# Mutations in a minibinder directed at a head-to-tail stopper protein

The target is a head-to-tail stopper protein with the sequence: MALVIPVVSFTRAGTVLPNAQVGDTVEGHTLENDGRVGLLVRNTDTLAPHNVTIALTRTVDGQSVTPRVVSVPADRSLALGPFAPGDYGSNVTITVDSVSLTLVAFRVA

The starting design is a 64-residue minibinder: SEKERELTDDEADSIMENGVLLSVEEEDDIFIFRFRDKKTGIIYIVKFAADGPFAVSAKEEEDN

The target site combines strand residues, including Leu40, Ser77 to Leu80 and Phe106, with loops carrying Phe10, Arg12, Leu17, Arg36, Gly81, Pro82 and Val108. All structures and binding changes below come from computational modelling, not measurement. Each mutant is built on, and compared with, the best design so far, called the working design.

## D13W and E26M

Given D13W and E26M, the binder will likely bind better. In its helix, Trp13 trades a salt bridge to target Arg12 for packing against target Phe10, Thr11 and Arg12, while binder Asp10 replaces Asp9 as a charge partner of that arginine. On the first strand, Met26 keeps contact with target Leu40 and adds Ser77. Either mutation may help by burying more nonpolar surface. Both are carried forward.

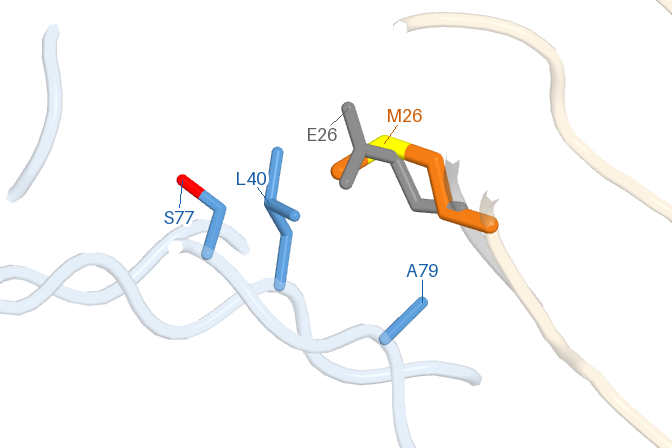
E26M is shown with the old side chain gray, the new one orange, and target Leu40, Ser77 and Ala79 blue. The close-ups each come from a single predicted structure, whose polar contacts are dashed; the text goes by what most predictions agree on, which may be fewer bonds.

## S23L and F31R

With S23L and F31R, affinity will probably decrease, and neither is kept. Binder Ser23 only grazes the target, whereas Phe31, on the second strand, rests against target Phe10 and Phe106. The mutant cannot be placed reliably, but a charge plausibly suits this aromatic patch poorly.

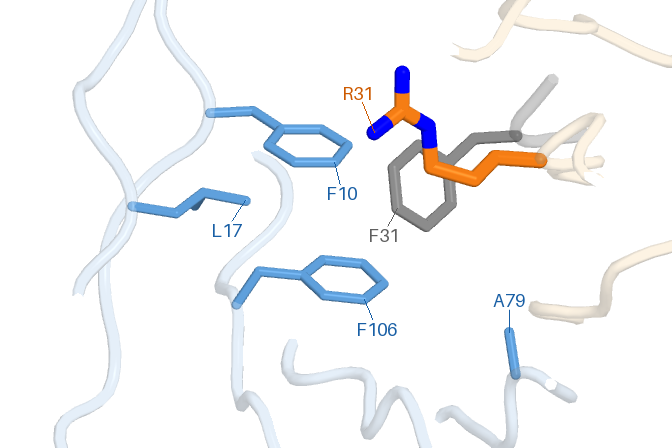
F31R is shown with target Phe10, Leu17, Ala79 and Phe106.

## G19P, M26I, F35Y and F54Y

The binder bearing G19P, M26I, F35Y and F54Y is predicted to fall far short of the working design. Its binding mode is uncertain. Proline could distort the loop where binder Gly19 makes a backbone hydrogen bond to target Arg36, and Tyr35 adds a hydroxyl where Phe35 meets target Val108.

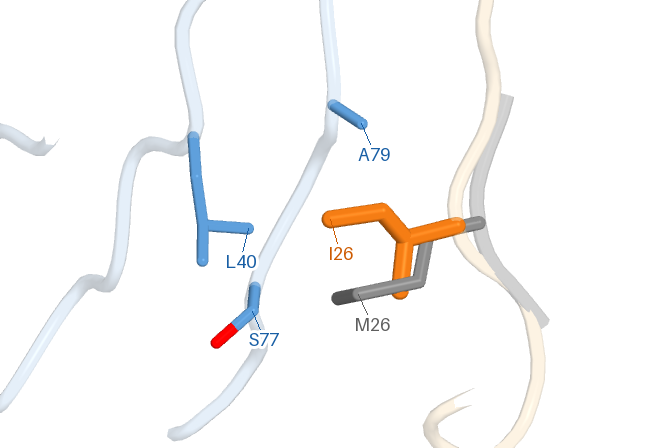
M26I is overlaid on the earlier pose, beside target Leu40, Ser77 and Ala79.

## D9L, E17R, E25W and F35Y

Modelling D9L, E17R, E25W and F35Y indicates a large loss of binding, with no dependable structure. Of the replaced residues, only Phe35 has a firm contact, with target Val108. Disturbing it may be costly, as may placing a positive charge at helix position 17, near target Arg36.

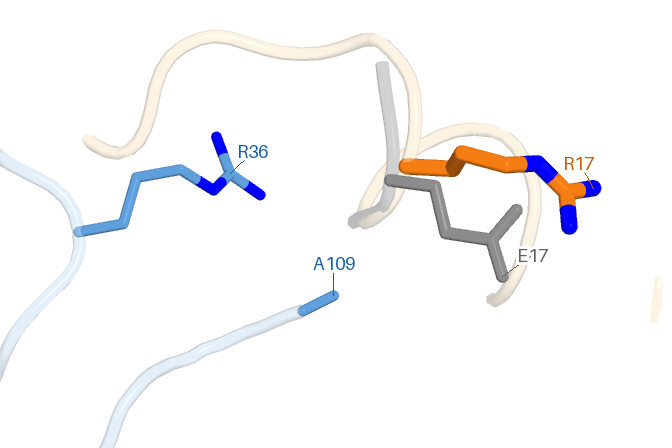
E17R is overlaid on the earlier pose, beside target Arg36 and Ala109.

## W13I and F33V

If the binder receives W13I and F33V, it will likely bind far worse. Trp13 covers the target's Phe10 loop, and second-strand Phe33 touches target Phe10, Phe106 and Val108. The new contacts are unresolved, but smaller, branched side chains probably cannot fill the same space.

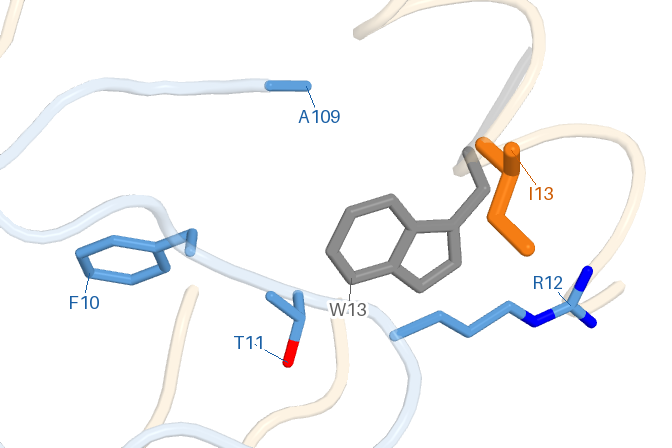
W13I is overlaid on the earlier pose, beside target Phe10, Thr11, Arg12 and Ala109.

## M26W, F33Y, F35D and F54Q

After M26W, F33Y, F35D and F54Q, affinity will probably drop steeply. No clear complex emerges. Binder Tyr33 and Asp35 would bring polar groups to the hydrophobic surface around target Val108, and Trp26 might crowd target Leu40.

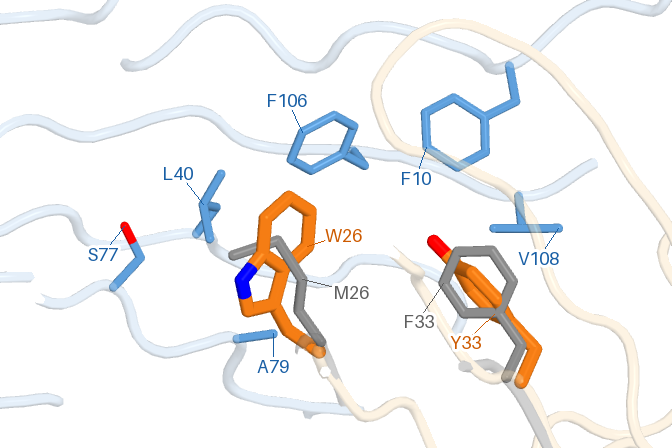
F33Y and M26W are shown with target Phe10, Leu40, Ser77, Ala79, Phe106 and Val108.

## M16I and M26E

The mutant carrying M16I and M26E is expected to perform like the working design, which stays in place. Helix residue Ile16 retains the backbone hydrogen bond to target Arg36. Glu26 loses target Ser77 but still touches Leu40, and binder Asp29 gains a salt bridge to target Arg42. Met26 thus seems dispensable, unless opposing effects cancel.

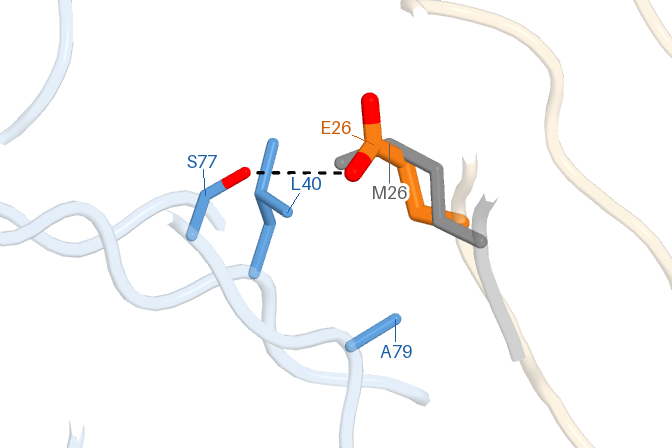
M26E is shown with target Leu40, Ser77 and Ala79.

## M16V and E25S

Evaluated together, M16V and E25S improve predicted binding, and both join the working design. Val16 keeps the backbone hydrogen bond to target Arg36 but loses methionine's contact with Ala109. Ser25, like the glutamate before it, only brushes target Ala79. These contacts do not explain the gain.

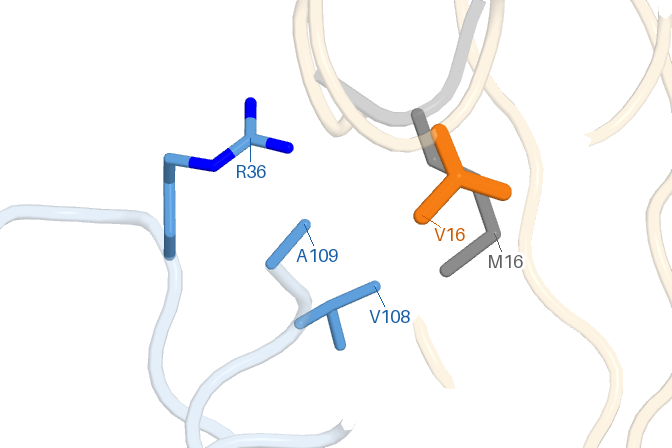
M16V is shown with target Arg36, Val108 and Ala109.

## S14K and S23T

Given S14K and S23T, the binder will likely bind about as before, so the pair is not adopted. Helix position 14 has no consistent target contact with either side chain, and Thr23 skims target Gly81 and Pro82 much as serine does.

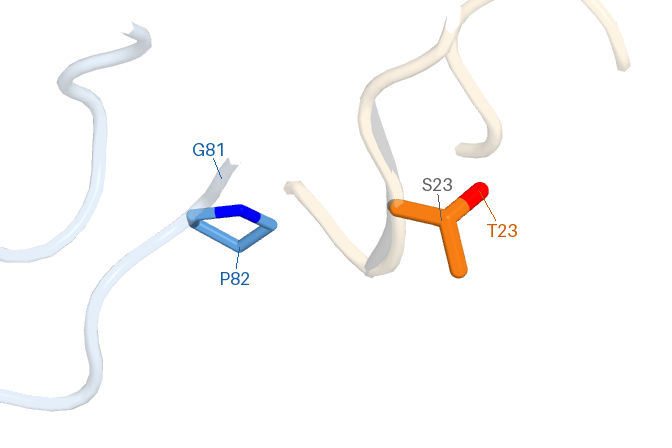
S23T is shown with target Gly81 and Pro82.

## E17W, L21W, V24Y and A50I

With E17W, L21W, V24Y and A50I, affinity will probably fall sharply. On the binder's first strand, Leu21 lies against target Arg36, Pro82 and Val108, while Val24 shares a backbone hydrogen bond with target Gly81. Large rings may prevent this close approach, although the mutant's placement is uncertain.

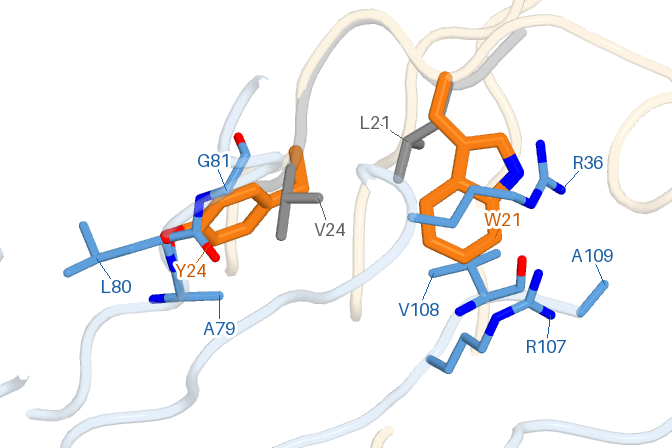
V24Y and L21W are overlaid on the earlier pose, near target Arg36, Ala79, Gly81 and Val108.

## D9Y, L21D, G52Y and P53L

The binder bearing D9Y, L21D, G52Y and P53L is predicted to trail the working design by a wide margin. It has no trustworthy bound structure. Asp21 would put a charge where leucine covers nonpolar target Pro82 and Val108, and the mutations at 52 and 53 could reshape a binder loop beside target Gly14 and Thr15.

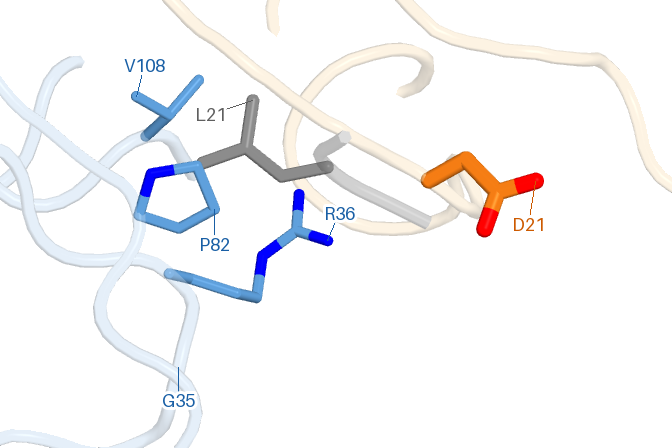
L21D is overlaid on the earlier pose, beside target Gly35, Arg36, Pro82 and Val108.

## S23T and V56L

Modelled together, S23T and V56L neither help nor hurt appreciably, and the working design is unchanged. Thr23 remains marginal beside target Gly81 and Pro82, and neither valine nor leucine at fourth-strand position 56 steadily engages the target.

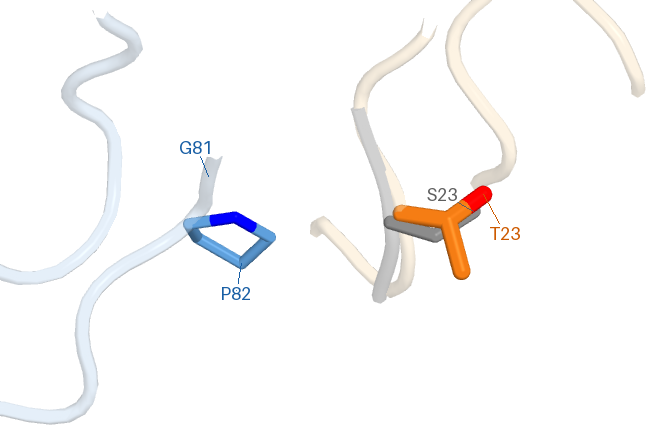
S23T is shown beside target Gly81 and Pro82.

## A12V, W13E, M26E and F31Y

If given A12V, W13E, M26E and F31Y, the binder will likely bind much worse. Its new contacts cannot be assigned. Since an earlier mutant tolerates M26E, likelier causes are the loss of the Trp13 ring from target Thr11 and Arg12, or the Tyr31 hydroxyl near target Phe10 and Phe106.

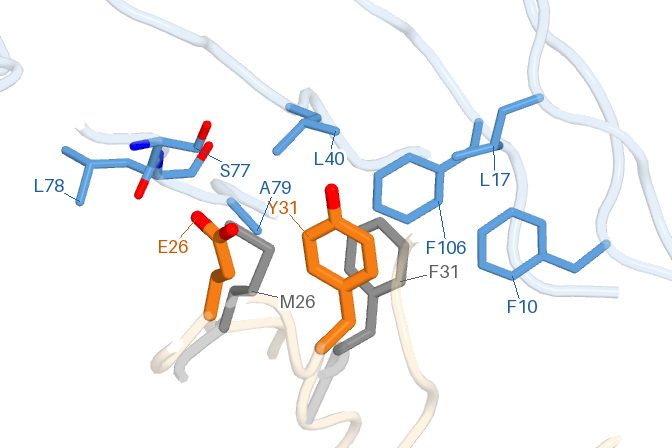
F31Y and M26E are overlaid on the earlier pose, near target Phe10, Leu40, Ser77 and Phe106.

## D9P, L21P, V24S and F35W

Following D9P, L21P, V24S and F35W, affinity will probably decrease greatly, and the model finds no convincing arrangement. Prolines could disrupt the binder's helix and first strand, while serine offers less nonpolar surface where Val24 meets target Ala79, Leu80 and Phe106.

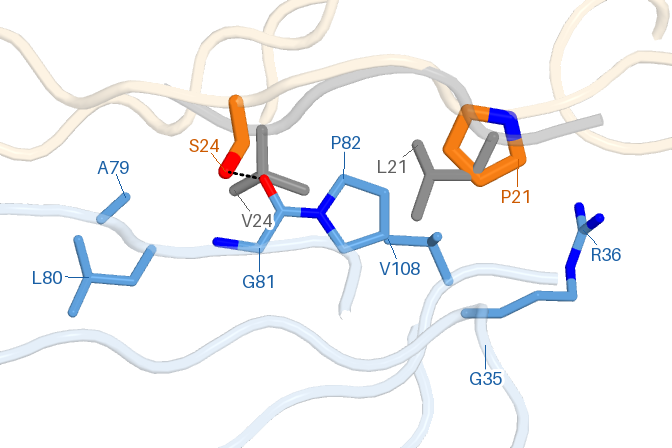
V24S and L21P are shown near target Arg36, Ala79, Leu80, Gly81, Pro82 and Val108.

## S14K, S23T, G52N and A55L

The mutant carrying S14K, S23T, G52N and A55L is predicted to outperform the working design by far, and all four are adopted. None gains a contact itself: Asn52 still only grazes target Thr15, and Leu55 has no steady partner. However, binder Pro53 now reaches target Phe10 and Leu17, and binder Phe31 adds target Leu40. Because S14K with S23T appears neutral, the loop mutations may contribute by repositioning Pro53.

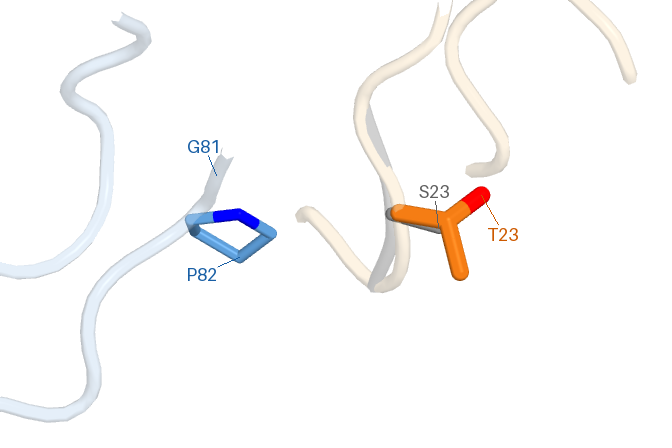
S23T is shown next to target Gly81 and Pro82.

## W13D and T23S

Assessed together, W13D and T23S greatly weaken predicted binding. Asp13 regains its salt bridge to target Arg12 but gives up target Phe10 and Thr11. Binder Asp10 loses its own bridge and Leu21 leaves target Val108, and new contacts elsewhere apparently do not compensate. As position 23 seems tolerant of serine and threonine, losing tryptophan is the likelier cause.

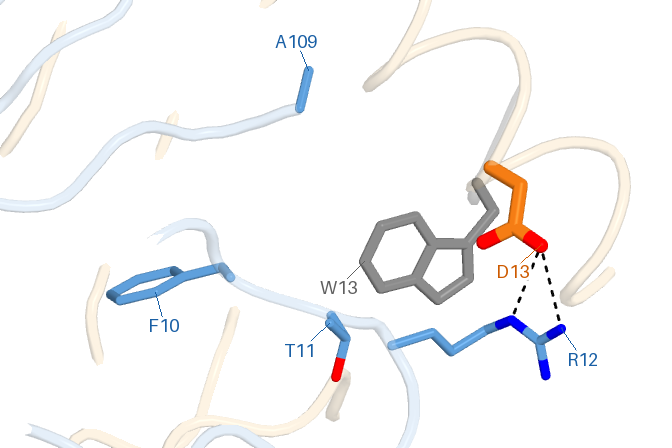
W13D is shown with target Phe10, Thr11, Arg12 and Ala109.

## W13K and F48R

Given W13K and F48R, the binder will likely bind far worse. Trp13 and third-strand Phe48 both touch target Phe10, and charged replacements probably cover that ring poorly. The modelled binder shifts to a different pose, with Lys13 forming a salt bridge to target Asp75 and Arg48 hydrogen-bonding to the backbone of target Ser77.

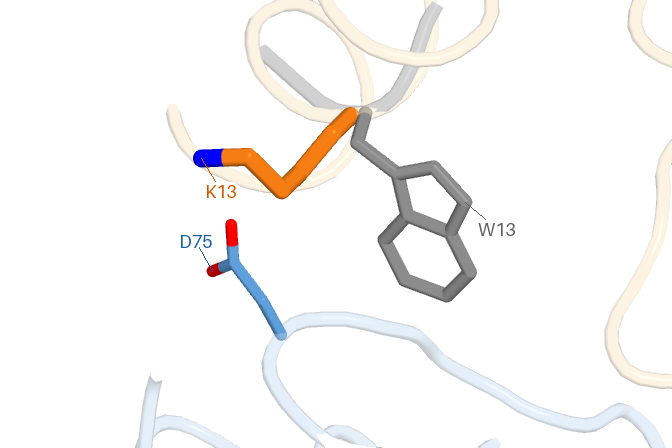
W13K is shown with target Asp75, with the old binder overlaid on the new pose.

## The final design and the target's preferences

The best design carries D13W, S14K, M16V, S23T, E25S, E26M, G52N and A55L, and is predicted to bind far better than the starting design.

Its sequence is: SEKERELTDDEAWKIVENGVLLTVSMEDDIFIFRFRDKKTGIIYIVKFAADNPFLVSAKEEEDN

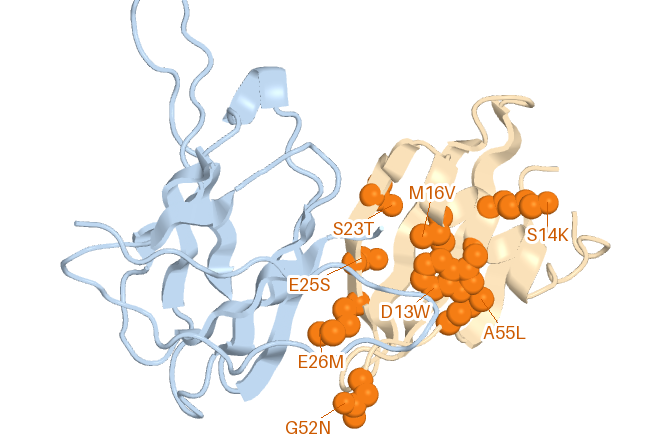
The final complex is shown with the target pale blue, the binder pale orange, and side chains that differ from the start as orange spheres.

Every mutant combines several mutations, so preferences at single positions are inferences. The predictions favor hydrophobic coverage of target Phe10, Phe106 and Val108 by binder Phe31, Phe33, Phe35 and Phe48, extended by Pro53. They also favor a large aromatic residue at binder position 13, with Asp10 supplying the salt bridge to target Arg12.

Along the binder's first strand, the favored side chains are moderate in size and nonpolar: Leu21, Val24 and, less strictly, Met26. Backbone hydrogen bonds join binder Val24 to target Gly81, and binder Val16 and Gly19 to target Arg36. Binder positions 14, 23 and 56 appear tolerant. The predictions disfavor combinations that shrink the interface aromatics, add charges or hydroxyls among them, or put proline, charge or bulky rings at binder position 21.